Client: A tryptophan sits on a helix in the middle of this site on peptidase E from Actinopolymorpha cephalotaxi. How does a 64-residue minibinder fit around it?

The target: MAGMGGVFLGGGGSVEDESALWSEFVKDGQRILYWPMALPTREHAFAERWLLGSLAPRGSFDVVMWSSVAGHGPEEMVGFDLVFIGGGNTYALLNDLQRHEFLEPTRQFVANGGSLYGGSAGAVLAGADISTAEPFDSNDVDLKDTSALNLLFGAVLQPHYEPSHDERLQNYAAETLTTVIAVPERCGLVVRDGQARNVAPATVAIFGPGAVHFRSAGEAWNL

The starting binder: MREEIRRFLERFLRAPPEERGRLVREFYDDSGRYNLREAREVIYEVAEENGVDPDELFRVIAAL

A model of the two together, with the target as the first chain:
């Protein structure tokens, strides 16, 4: 698993919806660091059990949950093959990482060959900025700096993509001069070496300033 | 899938204590089929309908 790193981003469906993506990053015997902090603390134990249930058909795993990165050192990440970032409120997720200076350590984990999965809010976090989440997630923590991991070479991510989002995303891309990668629930991205690939089965939409492109199942492109 | 999750929770709340662990294990065994967001929503709905603190419901289901 070491040296097989990459960034694996889900559109926010169930494990069955994302089965092609999960086949790309889930490897029997992985040591997994689970970050559930996009969810309220009351839900973390339930979410951990949920993840264990989702993983069980695919092998045996060592899953360690951090309810927050607070109190942890970045050196602890070295022992993991995969960081698994769950969904929920994207502002809460970014706030935890930002406040405790875990954005750069997470970038370094991936750069050093670690794998990162993000679904829904976790997928948004992988982009340059979380502001695509503004219509869907409340900024209850009054977060000012919405810069995120930027593992997508300046692009931002819209999970749960539906065609009804098109006008908003076209406007976002035009107004911010930023590419939006819009990922439906039944698909996901593998990002490695500056290339993204749509793992199927749905079509990914790419909203650039002044242009829209579509990436069908299995198609790869340079970010 | 929302209906299956709701049916589980209703069975769980009515089950005798000795049966609850089995029901919860069966539910988690199927977690890959359900969307976690939908499961969370239904848990909050059922807690409200039954006058149960959602903190307690999440805690109990996680512990079994």
């Amino acid at each position: 698993m070491a040296g097989m790193g990459g960034v694996f981003l889900g559109g926010g469906g169930s494990v069955e919806d994302e089965s092609a993506l999960w086949s790309e990053f889930v490897k029997d015997g992985q040591r997994i660091l689970y970050w559930p902090m996009a969810l309220p603390t009351r839900e973390h134990a339930f979410a951990e059990r949920w993840l264990l249930g989702s993983l069980a058909p695919r092998g045996s795993f060592d899953v360690v949950m951090w309810s927050s990165v607070a109190g942890h050192g970045p050196e602890e990440m070295v022992g993991f093959d995969l960081v698994f970032i769950g969904g929920g409120n994207t502002y809460a997720l970014l706030n935890d990482l930002q406040r405790h200076e875990f954005l750069e350590p997470t970038r370094q984990f991936v750069a050093n060959g670690g794998s990162l999965y993000g679904g829904s809010a976790g997928a948004v976090l992988a982009g340059a900025d979380i502001s695509t989440a503004e219509p869907f997630d409340s900024n209850d923590v009054d977060l000012k700096d919405t810069s995120a991991l930027n593992l997508l070479f300046g692009a931002v991510l819209q999970p749960h993509y539906e065609p009804s989002h098109d006008e908003r995303l076209q406007n976002y891309a035009a107004e911010t001069l930023t590419t939006v990668i819009a990922v439906p629930e039944r698909c996901g991205l593998v990002v490695r070496d500056g290339q993204a690939r749509n793992v199927a089965p749905a079509t990914v939409a790419i909203f650039g300033p002044g242009a829209v492109h579509f990436r069908s199942a299995g198609e790869a492109w340079n970010l | 899938m929302r209906e299956e999750i709701r049916r589980f929770l209703e069975r769980f709340l009515r089950a005798p204590p000795e049966e609850r662990g089995r029901l919860v294990r069966e539910f988690y065994d199927d977690s890959g089929r359900y969307n976690l967001r939908e499961a969370r929503e239904v848990i909050y709905e059922v807690a409200e309908e039954n006058g149960v603190d959602p903190d307690e419901l999440f805690r109990v289901i996680a512990a079994l």

Consultant: That is the target's W50. With neighboring F46, it meets the binder's second and third helices, while the fourth reaches the target's R42. All structures and rankings here are computational predictions, with no laboratory measurement behind them.

Client: What does N35S do, in the loop after the binder's second helix?

Consultant: It ranks higher and becomes the current lead. Asparagine hydrogen-bonds to the backbone of the target's G12, whereas serine only grazes G12, G13, S14 and W50. The binder's Y34 gains a backbone hydrogen bond to W50, and its S31 trades hydrogen bonds to S54 for contact with G53 and S54. The benefit may come from this resettling.

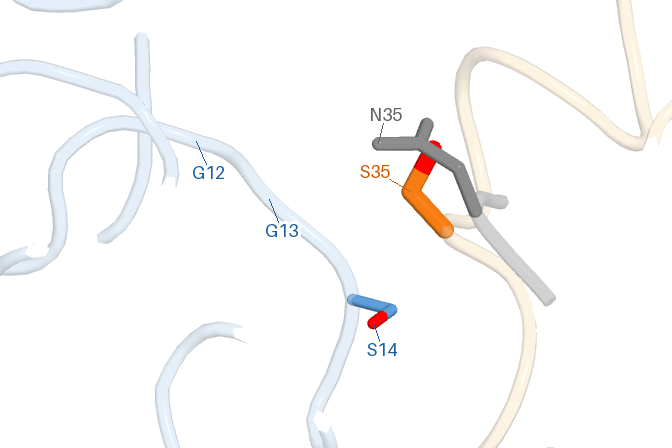
N35S beside target G12, G13 and S14, with the old side chain gray, the new one orange and target residues blue. Dashes in these pictures mark polar contacts in a single prediction; the description keeps to bonds found in a majority of the models.

Client: And E10R, Y28A and S35N together?

Consultant: That variant ranks far lower. Position 10 stays off the target, and the restored asparagine only brushes S14. Alanine gives up the tyrosine's contacts with the target's F46, R49 and W50, a plausible cost, though not isolated here.

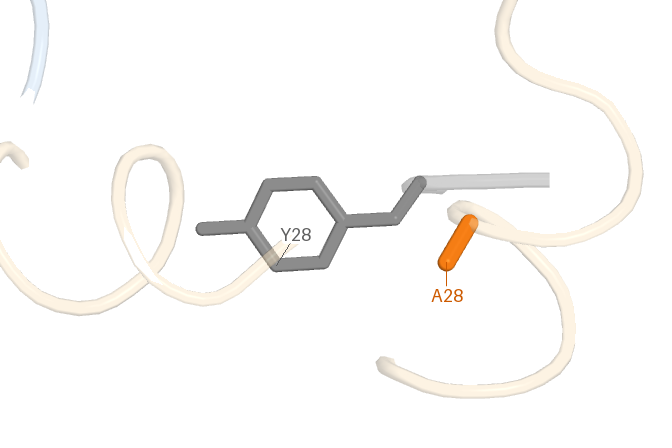
Y28A, with the old binder overlaid on the new pose and no target residue close enough to draw.

Client: What about Y28F alone?

Consultant: Far lower too. The binder docks differently, and phenylalanine finds no lasting contact where tyrosine meets F46, R49 and W50. The contacts don't explain why removing a hydroxyl does so much.

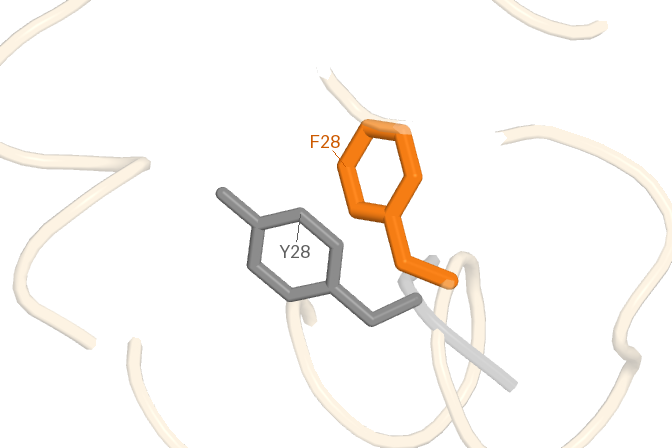
Y28F, with the old binder overlaid on the new pose and no target residue within drawing range.

Client: Y28F with R33K?

Consultant: This pair ranks far below the current lead. The binder cannot be placed reliably, so nothing shows what replaces Y28's packing or R33's light touch on the target's S14 and E16.

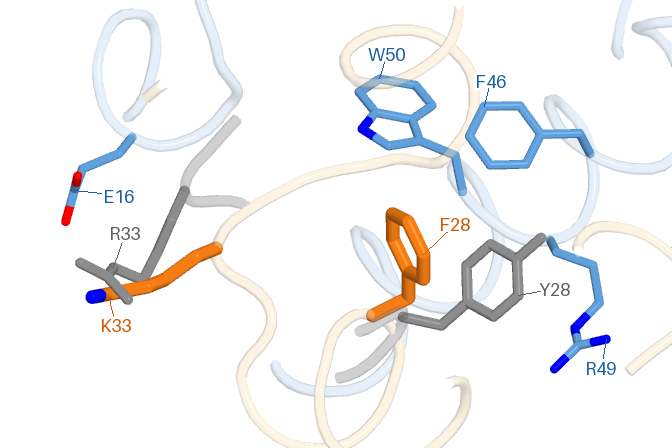
Y28F and R33K overlaid on the earlier design's pose, with target E16, F46, R49 and W50.

Client: How do G32E, in the second helix, and F58L, in the fourth, fare?

Consultant: They rank lower. Glutamate keeps glycine's backbone hydrogen bonds to the target's V15 and E16, and adds packing against V15 and S54 and a salt bridge to the target's R58. Leucine still meets E43 and F46. Its smaller surface may cost more than glutamate adds, but neither substitution is tested alone.

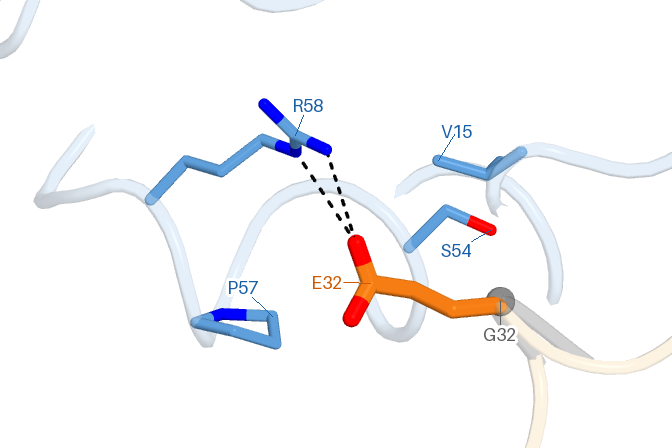
G32E with target V15, S54, P57 and R58.

Client: L36N and Y44R in the third helix, along with F58L?

Consultant: The ranking falls far lower, and no dependable complex emerges. In the current lead, L36 nestles against the target's F46, A47 and W50, Y44 hydrogen-bonds to R42 and E43, and F58 covers E43 and F46. Polar asparagine probably suits that hydrophobic patch poorly, though any of the substitutions could contribute.

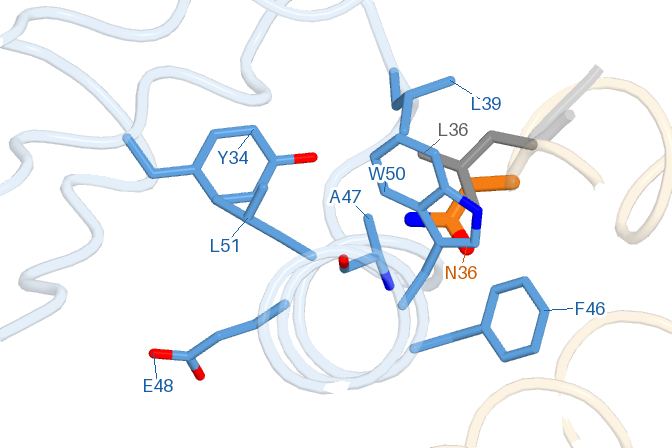
L36N overlaid on the earlier design's pose, with target residues including F46, A47 and W50.

Client: What happens with D30N, A39I and R59E?

Consultant: The variant ranks higher, and all three carry forward. Position 30 remains out of contact, and isoleucine, like alanine, rests against the target's F46. Glutamate 59 forms a salt bridge with the target's R42, where arginine makes no lasting contact. Charge matching and a larger hydrophobic side chain could both help. The binder's D55 also comes near the like-charged E43.

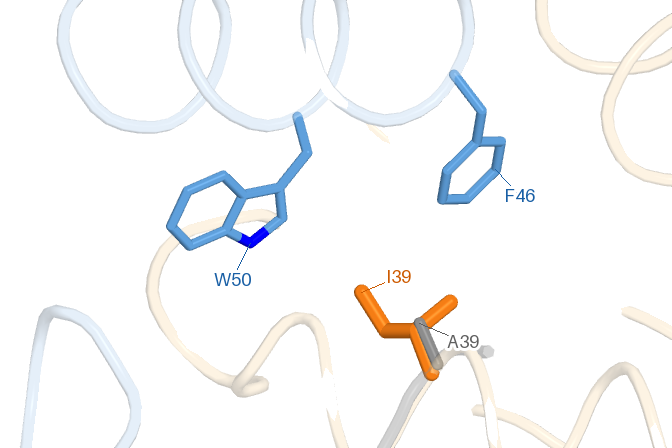
A39I beside target F46 and W50.

Client: F27Y with E59G?

Consultant: Far lower is the prediction. Tyrosine loses phenylalanine's faint contact with F46, and glycine loses the salt bridge to R42. Glycine may also loosen the fourth helix.

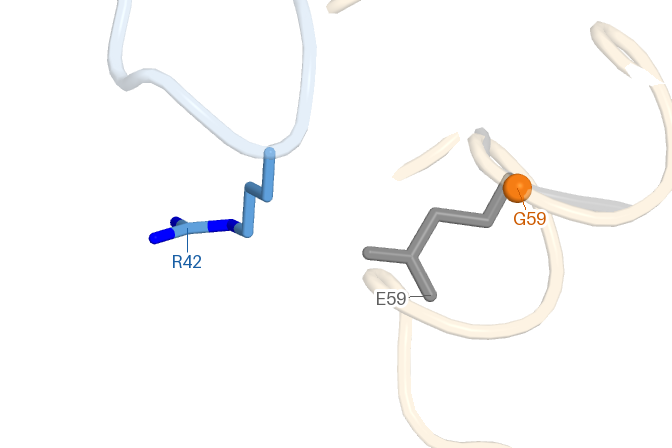
E59G next to target R42.

Client: Y44N with A62F?

Consultant: These also rank far lower. Asparagine drops the tyrosine's hydrogen bond to the target's E43. Phenylalanine, near the binder's C-terminus, keeps alanine's contacts with A45 and F46 and its backbone hydrogen bond to R49. The lost bond or the added bulk could be responsible.

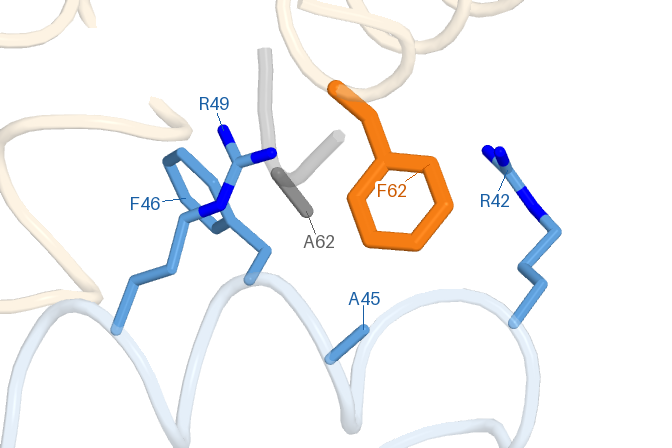
A62F among target R42, A45, F46 and R49.

Client: R33K by itself?

Consultant: It ranks about the same, and the current lead stays. Lysine lies against the target's E16 as arginine does, so either long, positive side chain seems to serve.

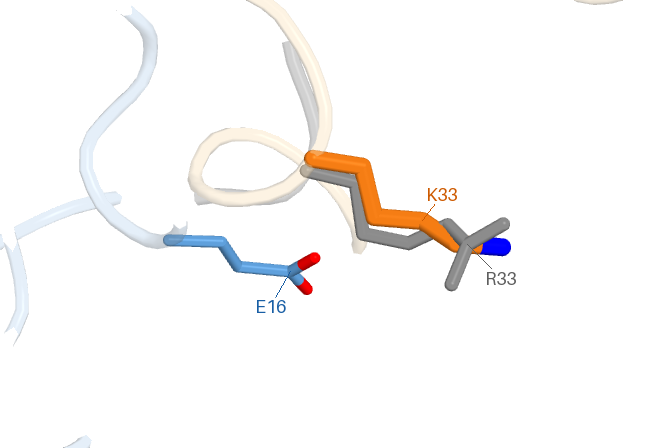
R33K beside target E16.

Client: And F27Y by itself?

Consultant: It ranks lower. The slight contact with F46 disappears, which hardly explains the drop. The hydroxyl might disturb the binder's own packing.

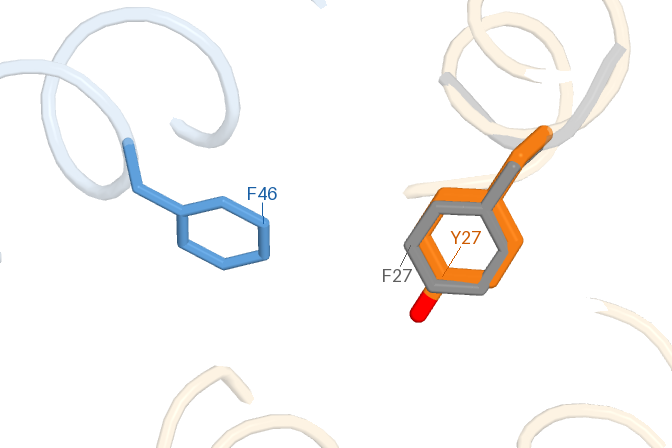
F27Y near target F46.

Client: What of R33L, D53K and A62E?

Consultant: Together they rank far lower. Leucine only skims S14 and E16. Lysine, in the loop before the fourth helix, loses aspartate's slight contact with the target's R42, and the E59 salt bridge goes too. Glutamate 62 keeps A45 but loses F46 and the backbone bond to R49. Positive charge near R42, or any charge beside F46, may be unwelcome.

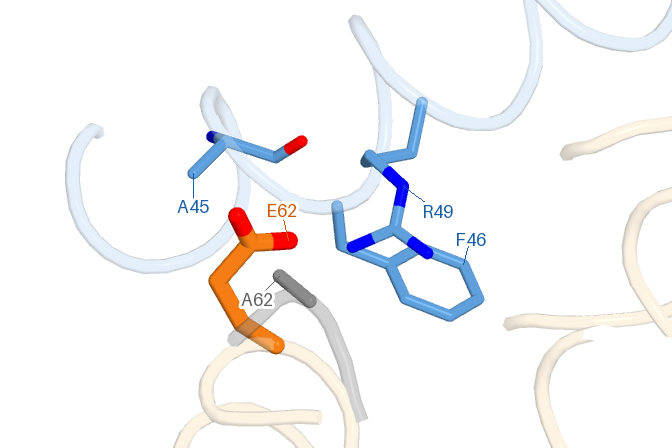
A62E with target A45, F46 and R49.

Client: Y28A, R33K and S35N?

Consultant: This variant lands far lower. Alanine still touches R49, the tyrosine's only steady partner in the current lead. Lysine slips off E16, and asparagine regains the G12 hydrogen bond but leaves G13. With R33K neutral alone, suspicion falls on the missing ring and the restored asparagine.

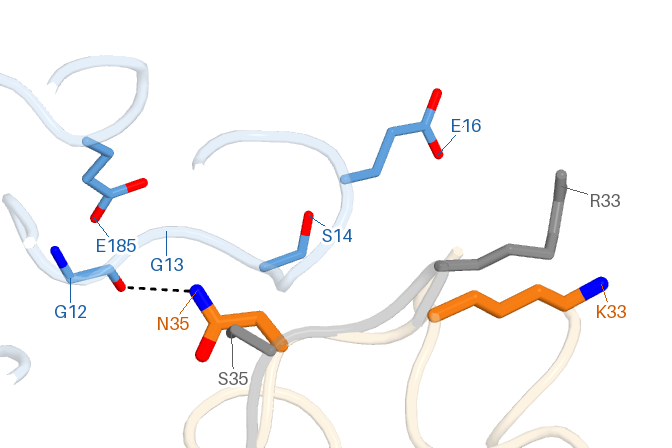
S35N and R33K with target G12, G13, S14, E16 and E185.

Client: Y28F with D55A, in the fourth helix?

Consultant: The pair ranks higher and becomes the current lead. Phenylalanine reaches F46 and W50 as well as R49. Alanine still touches R42 and gives up aspartate's salt bridge, but the binder's D53 now forms one, and the likely repulsion from E43 is gone. Since Y28F alone ranks far lower in an earlier design, its effect seems to depend on the surrounding substitutions.

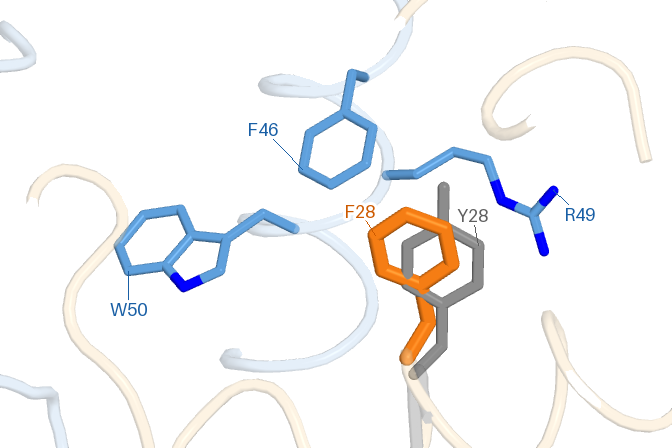
Y28F against target F46, R49 and W50.

Client: S35K with Y44F?

Consultant: The ranking is essentially unchanged, so neither is kept. Lysine retains serine's contacts with G13 and S14 and adds a salt bridge to the target's E185. Phenylalanine cannot hydrogen-bond to E43 and merely brushes it. Gain and loss may cancel.

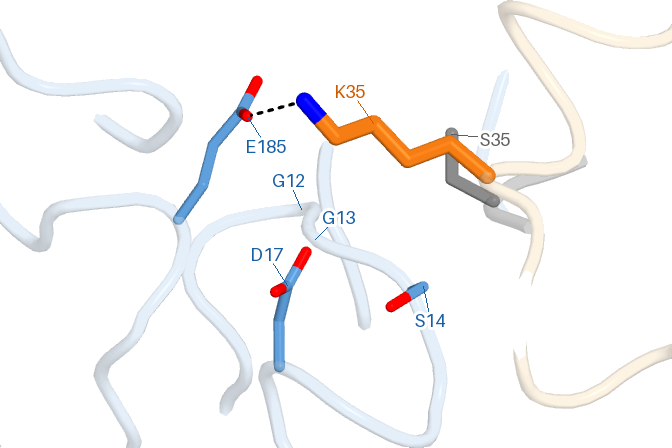
S35K with target G12, G13, S14, D17 and E185.

Client: Which design is best overall?

Consultant: The one carrying Y28F, D30N, N35S, A39I, D55A and R59E. It ranks far higher than the start, with a confidently predicted interface.

Its sequence: MREEIRRFLERFLRAPPEERGRLVREFFDNSGRYSLREIREVIYEVAEENGVDPAELFEVIAAL

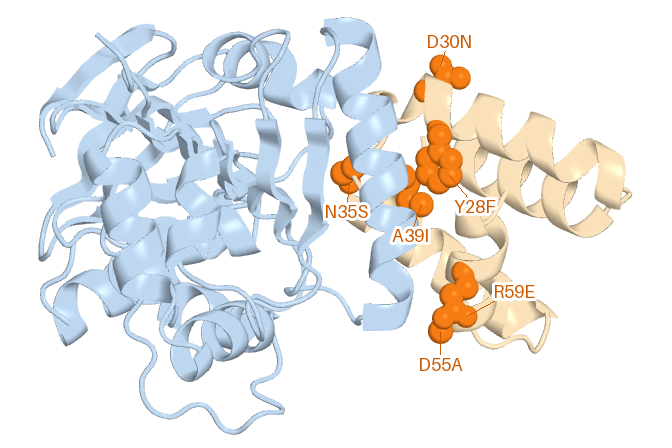
The final complex, with the target pale blue, the binder pale orange and side chains that differ from the start as orange spheres.

Client: So what does this target want from a binder?

Consultant: The predictions favor hydrophobic cover for the target's F46 and W50: an aromatic ring at binder position 28, with L36, I39, I43, F58, I61 and a small A62. The binder's S31, G32 and Y34 hydrogen-bond to the target's backbone, and serine is preferred over asparagine at 35.

Around that core, they favor matched charges: binder D53 and E59 for the target's R42, R40 and the Y44 hydroxyl for E43, R37 for E185, and arginine or lysine at 33 beside E16. The best design leaves 55 uncharged.

They disfavor tyrosine at 27. Alanine at 28, asparagine at 36 or 44, leucine at 58, glycine at 59 and bulk or charge at 62 also look worth avoiding, though each appears only alongside other substitutions.